# Editing a nanobody against N4 gp14-like protein

The starting design is a 121-residue nanobody (VHH) that meets N4 gp14-like protein with its CDR loops and one face of its framework. Structures and binding outcomes alike are computed, not measured.

Target, possibly one domain of the protein: METNHMVFVFGSNNAGIHGAGAALYARNNKGAEMGVGEGPTGMSYALPTKYRAHGGRLVTCHISDVAKAVQRFMDFAKEHSYMSFQVTRIGCGLAGFHDSDIAPLFQAAPDNCYFSEAWKPWLKPTAKYWGNE

Starting design: QVQLQESGGGLVQAGGSLRLSCAASGRTSNIYIMGWFRQAPGTEREFVAAIGVSDLSTYYADSVKGRFTISIDKAKNTVYLQMNSLKPEDTAVYYCAALLIDDGGEEWLYWGQGTQVTVSS

The two are predicted to dock like this:
Amino acid sequence: METNHMVFVFGSNNAGIHGAGAALYARNNKGAEMGVGEGPTGMSYALPTKYRAHGGRLVTCHISDVAKAVQRFMDFAKEHSYMSFQVTRIGCGLAGFHDSDIAPLFQAAPDNCYFSEAWKPWLKPTAKYWGNE
Amino acid sequence: QVQLQESGGGLVQAGGSLRLSCAASGRTSNIYIMGWFRQAPGTEREFVAAIGVSDLSTYYADSVKGRFTISIDKAKNTVYLQMNSLKPEDTAVYYCAALLIDDGGEEWLYWGQGTQVTVSS
């Protein structure tokens, strides 16, 4: 499925310093803006999965905070039904979550959200998919 | 493991210029982005500029494009922010930032202590 018209949804750190993984790809290719750790910029949406702990280490957010950020994203997607969203495997890269931790959080997603086929075991039968990456 | 020290802040008239410096010390070899953020009283810290250490790619907030220039001296592990055509709205504490990945694959974000820039009318 071609995805070049979709908003690229990626896992971010809360300071918006997009330096590696999907965040670097989004910065280079999808208009993600340095300094913006949550929400839409260009053809991208930053969904925070890491924060700066005391001492400087970027640590994975507690799953309950990720769930809240997922809900904020889904509310945004519902309010912007004219957009289509390419949801990546949020938090399953550098943040270290398993697909089974994150994918279920998206079960109530609006129909303009498209997911990785890797998440199929945890989503509704009516869910839509952009690809397998 | 990385310390960042800003310098070069001060008081300047509108239309003037300042050059900020940020020297990195400690385990600096794994730093791959350095940059600047700023914070005025009563506001959130906002992005100003960043530079990729390896590829020298530069990034600027819209509010500073054409007026500010970021550069790096890799031999000194020092990033610079040349600020020209300064406006009163540039008044803020300017913080240096560095992002690195250590040998164990963990990401780290370091901040400096900040340097005050005040632009008077």

Numbering is sequential along each chain, not by antibody convention.

In CDR3, binder E107 forms a salt bridge with target K50, pairs backbones with L58, and packs against L58 and L94. Binder W108 lies along target G55, G56 and R57. Binder L109 rests on target I17, R52 and L58, hydrogen-bonding through its backbone to R52 and G56. Binder L99 covers target I17 and G19.

Elsewhere, binder I33, F37 and F47 cover the patch formed by target I17, M34 and G35. Binder Y59 touches target M34 and hydrogen-bonds to R27, while binder W111 leans on target R52.

Each mutant is made from the working design, the best so far, and compared with it. All edits are to the binder.

## L109Y/Y110H

In the L109Y/Y110H mutant, predicted recognition of the target is poorer than in the working design. No reliable pose emerges. Binder Y110 only grazes target R52 and G55, whereas L109 sits among I17, R52 and L58. A tyrosine may fit there badly, though this mutant cannot separate the edits.

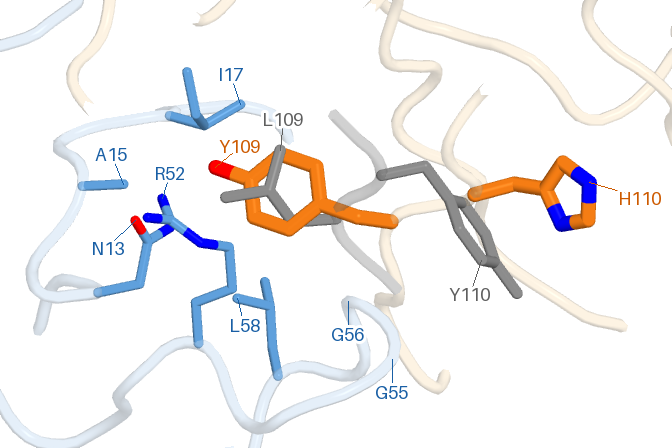
L109Y/Y110H near target I17, R52 and L58, with old side chains gray, new ones orange and target residues blue. Each close-up shows one of several predicted models, with close polar atoms joined by dashes; only those that persist from model to model count as bonds in the text.

## L99E

L99E is expected to weaken binding. The CDR3 leucine covers target I17 and G19, and with glutamate the model cannot place the binder confidently. Burying a carboxylate against this nonpolar surface probably costs hydration without supplying a partner charge.

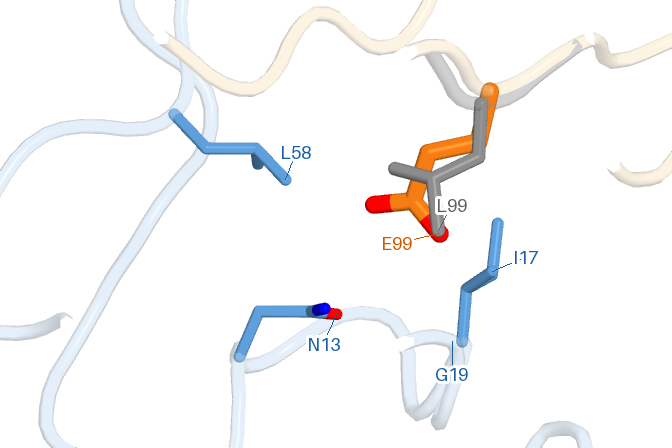
L99E beside target I17, G19 and L58.

## A50L/I101P/L109T

With A50L/I101P/L109T, modelled binding gets worse, and the pose is uncertain. Binder A50 and I101 only brush target M34 and A20, respectively. Threonine offers target I17 and L58 less nonpolar surface than leucine, and proline restricts the CDR3 backbone, but any of the three edits could be responsible.

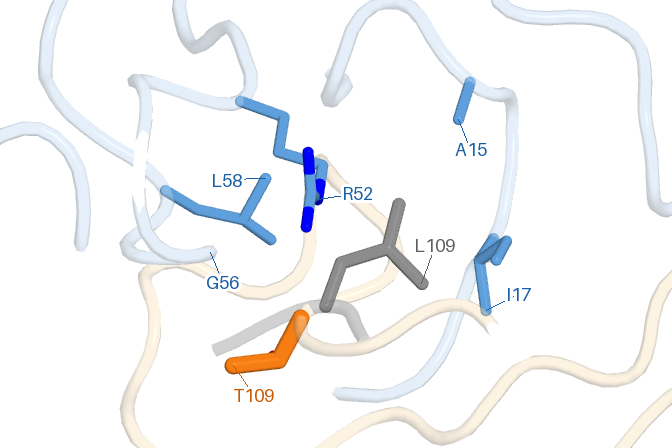
L109T overlaid on the working design's pose, near target I17, R52 and L58.

## I33L/E107D/Y110F

The I33L/E107D/Y110F mutant is predicted to recognize the target less well, with no dependable pose. Aspartate keeps the charge of binder E107 but is one carbon shorter, so it may struggle to reach target K50. The other edits reshape the CDR1 contact with target M34 and remove a peripheral hydroxyl.

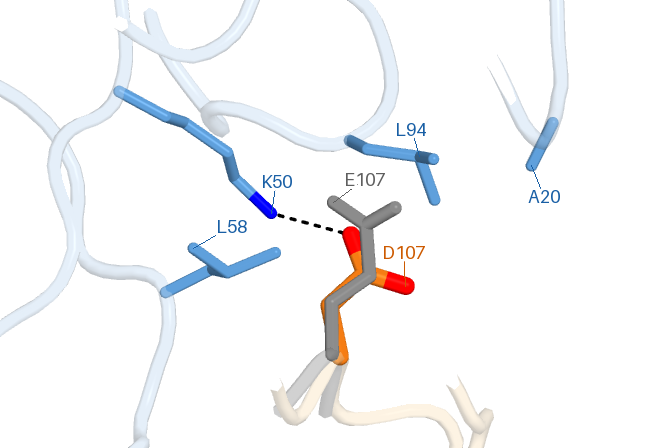
E107D near target K50, L58 and L94.

## E107F/L109W

E107F/L109W is expected to reduce binding. Large aromatics replace both CDR3 residues that pair backbones with the target, and the model finds no convincing placement. Phenylalanine cannot form the salt bridge to target K50, and tryptophan may crowd I17 and L58.

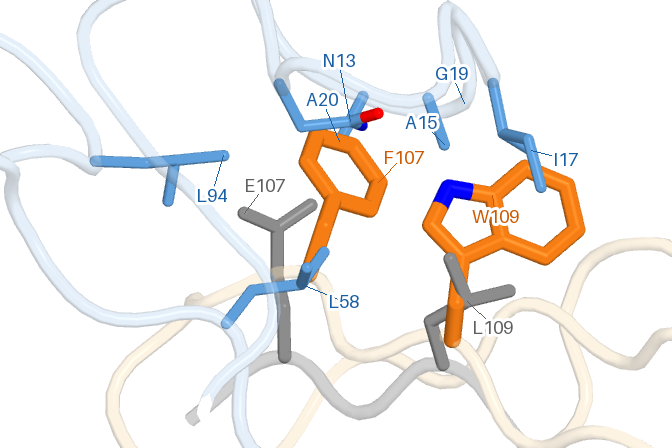
E107F/L109W overlaid on the working design's pose, near target I17, L58 and L94.

## D103E

With D103E, predicted binding stays about where it was. Neither acid makes a lasting contact with the target from this part of CDR3, so the extra length likely has little to act on. The edit is not kept.

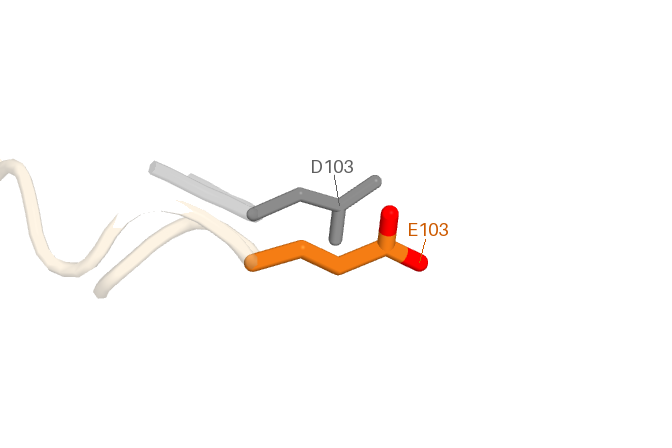
D103E, with no target residue close enough to draw.

## E107M

In the E107M mutant, computed recognition is poorer, and the pose becomes unreliable. Methionine is similar in length to glutamate and could in principle still pack against target L58 and L94, but it has no charge for K50. This single edit suggests that the salt bridge matters.

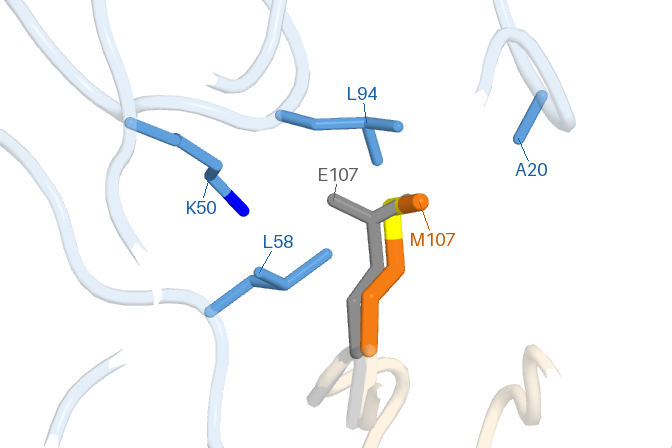
E107M beside target K50, L58 and L94.

## I33L/E107D

I33L/E107D is expected to weaken binding, again without a settled pose. The earlier loss therefore does not require Y110F. A shortened reach to target K50 is a plausible cause, but altered packing of binder position 33 on target M34 cannot be excluded.

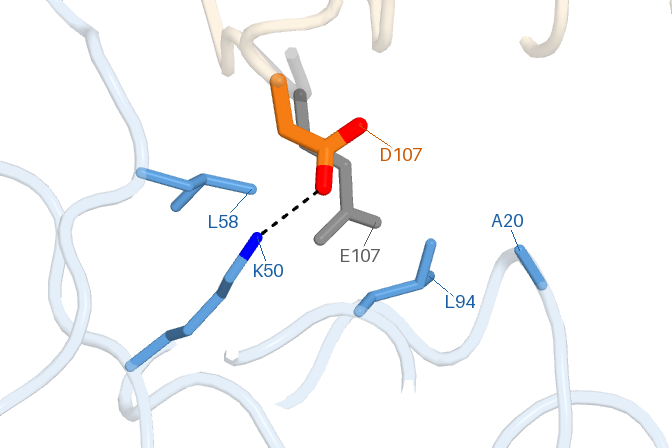
E107D with target A20, K50, L58 and L94.

## I33M/E106R/L109A

With I33M/E106R/L109A, modelled binding declines and no trustworthy pose remains. Alanine removes most of the side chain that packs on target I17, R52 and L58. Arginine puts a positive charge where binder E106 skims target R57, and methionine changes the contact with target M34. Their individual effects are unresolved.

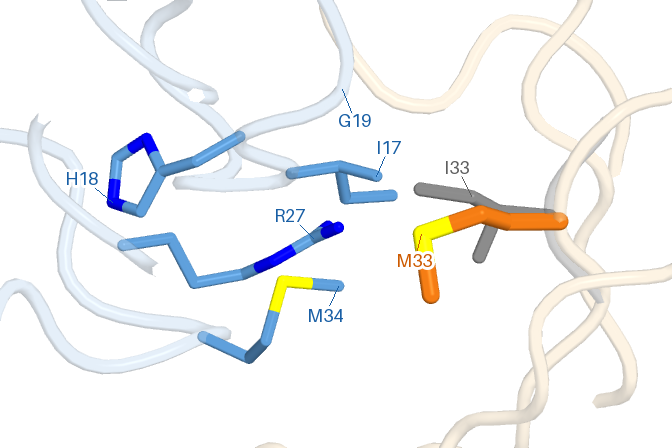
I33M overlaid on the working design's pose, near target I17, R27 and M34.

## Y59T/L99H/E107D

Predicted recognition by Y59T/L99H/E107D falls below that of the working design, and its placement is uncertain. Threonine is probably too short to keep the CDR2 tyrosine's hydrogen bond to target R27. Histidine brings polarity to target I17 and G19, and the acid facing K50 is shortened. Any of these could contribute.

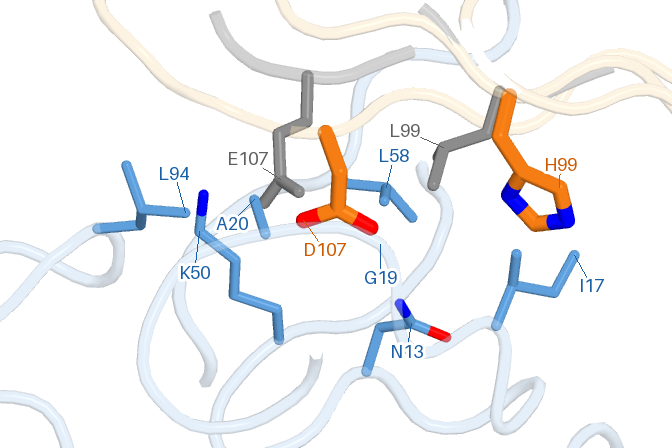
E107D and L99H overlaid on the working design's pose, near target I17, G19, K50 and L58.

## L109Y

L109Y alone is expected to weaken binding. It loses the well-defined pose without help from Y110H. Tyrosine has the same backbone as leucine, so the likely problem is side-chain fit among target I17, R52 and L58, which could in turn disturb the backbone hydrogen bonds.

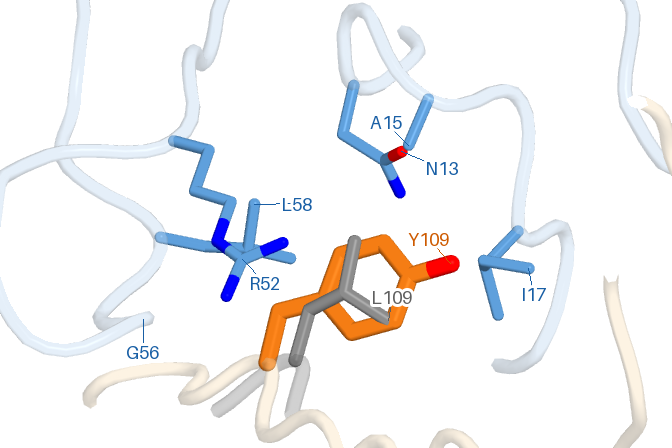
L109Y among target I17, R52, G56 and L58.

## Y32S/L100V

With Y32S/L100V, predicted binding gets better. Binder position 32, in CDR1, only grazes target G19 before and after, and position 100, in CDR3, has no persistent contact with either side chain. The contacts do not explain the gain, and neither edit can be credited alone. Both enter the working design.

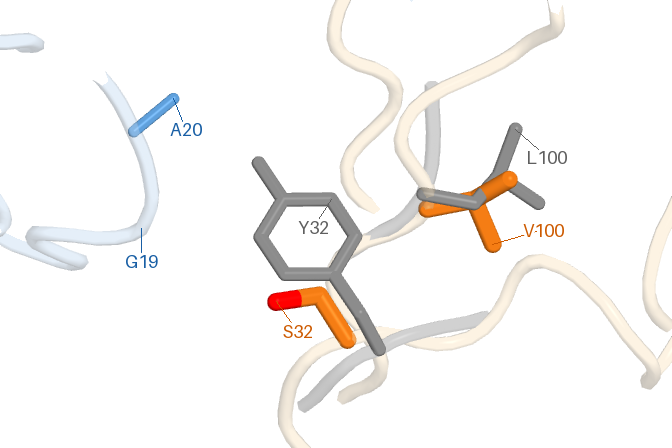
Y32S/L100V near target G19 and A20.

## L99F

In the L99F mutant, predicted recognition is greatly improved. Phenylalanine keeps the leucine's contacts with target I17 and G19 and also reaches L58. The framework gains contacts too: binder F37 now packs on target A15, and binder F47 on target I17.

The larger ring appears to fill a nonpolar space and let the neighbouring surfaces settle together. A preference for hydrophobic bulk here would also account for the L99E result. L99F is carried forward.

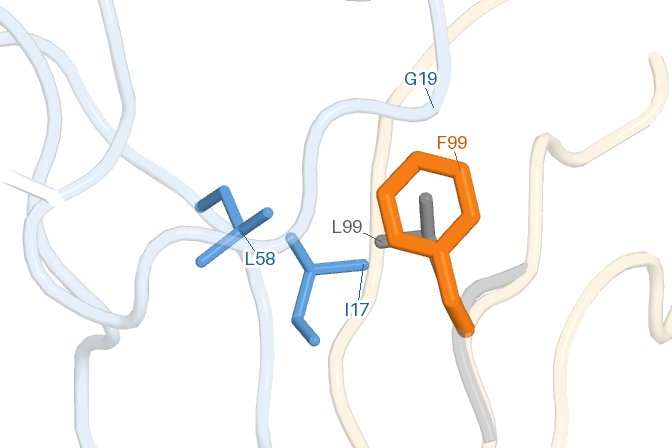
L99F beside target I17, G19 and L58.

## D103E/W108Y

D103E/W108Y is expected to leave binding about as is. Binder position 103 still makes no stable contact. Tyrosine at 108 keeps the packing on target G56 and R57 but gives up G55, suggesting that a smaller aromatic is enough. Neither edit is kept.

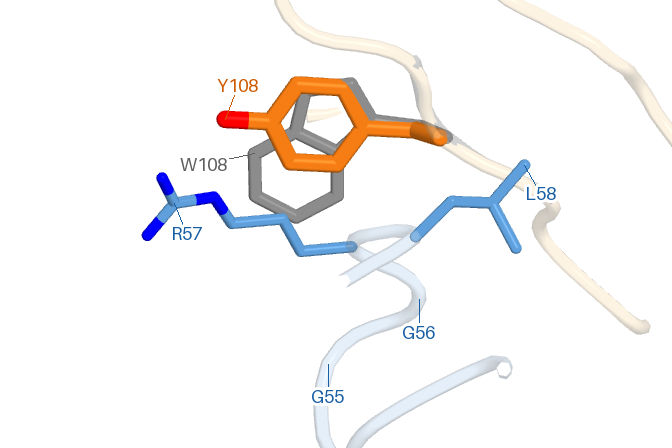
W108Y along target G55, G56, R57 and L58.

## I33Y/Y59Q/L109E

With I33Y/Y59Q/L109E, modelled binding gets much worse, and the binder has no confident placement. Both binder positions 33 and 59 originally pack on target M34, and 59 also hydrogen-bonds to R27. Glutamate at 109 might seem a partner for target R52, but it would also lie against nonpolar I17 and L58. The loss cannot be assigned to one edit.

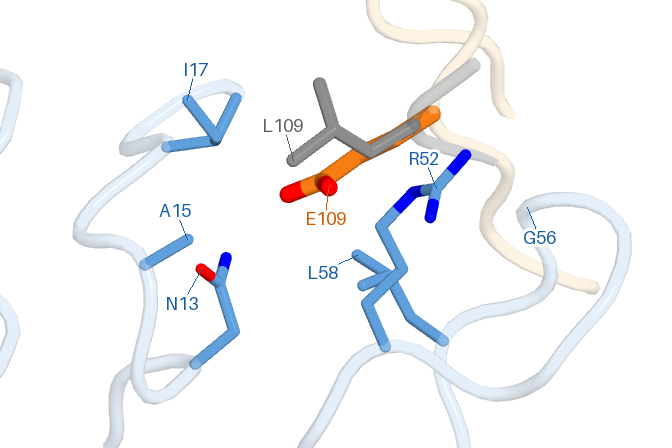
L109E near target I17, R52 and L58.

## A50F/Y110D

In the A50F/Y110D mutant, computed recognition is far poorer. Where the CDR2 alanine only brushes target M34, phenylalanine packs on both I17 and M34. Binder D110 stays marginal, skimming target R52, G55 and G56.

Meanwhile three binder residues lose contacts: F37 with target A15, F47 with I17, and L109 with L58. The new ring may wedge the surfaces apart, although Y110D could share the blame.

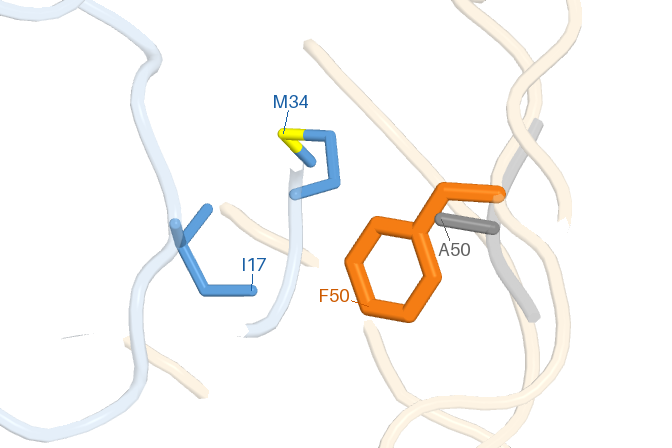
A50F beside target I17 and M34.

## S32K/G52V/G104R

S32K/G52V/G104R is expected to improve binding. In CDR2, binder V52 lightly touches target R27, where glycine had no steady contact. Binder positions 32 and 104 make no lasting contact before or after. So small a difference does not explain the gain or identify its source. All three edits join the working design.

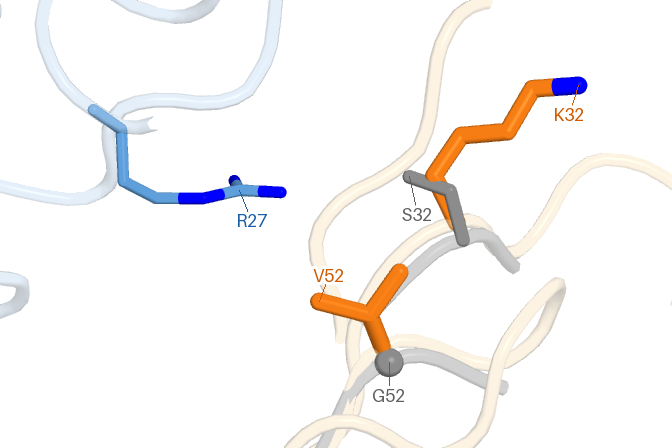
G52V and S32K, with target R27.

## V52Y

With V52Y, predicted binding gets worse. Tyrosine reaches well beyond valine, hydrogen-bonding to the backbone of target H18 and packing on L24 and M34. However, binder F37 loses target A15 and binder F47 loses target I17, as in A50F/Y110D. Bulk in CDR2 seems to buy local contacts at the framework's expense, so valine stays.

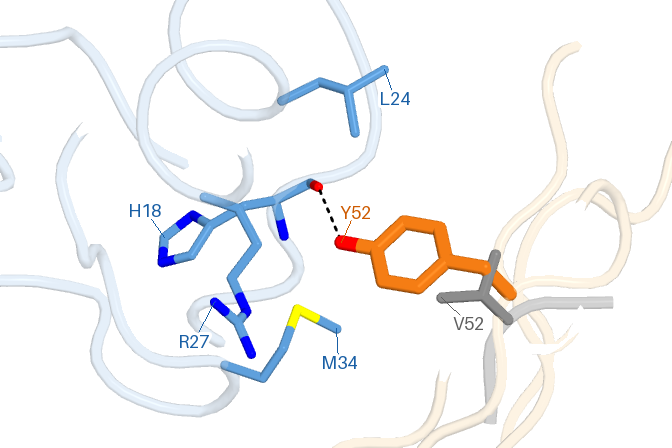
V52Y among target H18, L24, R27 and M34.

## The final design

The best design carries Y32K/G52V/L99F/L100V/G104R relative to the start. It is predicted to bind far better, with a confidently modelled interface.

Final design: QVQLQESGGGLVQAGGSLRLSCAASGRTSNIKIMGWFRQAPGTEREFVAAIVVSDLSTYYADSVKGRFTISIDKAKNTVYLQMNSLKPEDTAVYYCAAFVIDDRGEEWLYWGQGTQVTVSS

In this model, binder E106 forms a salt bridge with target R57, while binder D62 sits near the like-charged target E33.

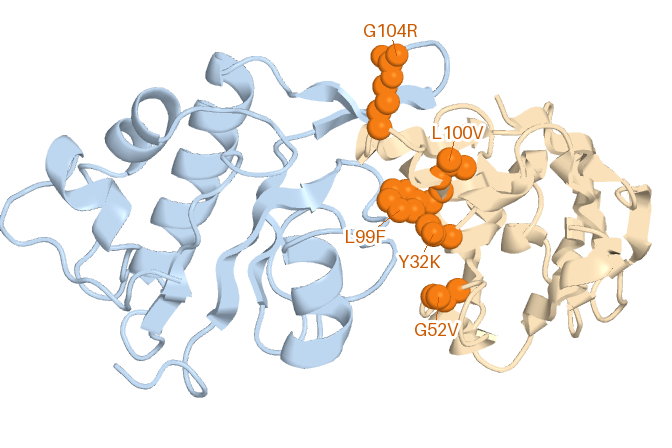
The whole final complex, with the target pale blue, the binder pale orange and side chains that differ from the start as orange spheres.

## What this target wants

The predictions favor hydrophobic coverage of target I17, G19 and L58, with phenylalanine at binder position 99 the clearest single gain. They favor keeping binder L109, whose size seems to suit this surface, and binder E107, a full-length acid facing target K50. Both also pair backbones with the target. Tryptophan or tyrosine appears to serve at 108.

Binder F37 and F47 complete the modelled nonpolar patch, with I33 and Y59 covering target M34 and Y59 bonding to R27. Keeping I33 and Y59 is the cautious choice, though neither was edited alone.

The predictions disfavor an acid at binder position 99, loss of the charge at 107, and replacement of L109. They also argue against large aromatics at binder position 52, and probably 50, where new contacts come with lost framework packing.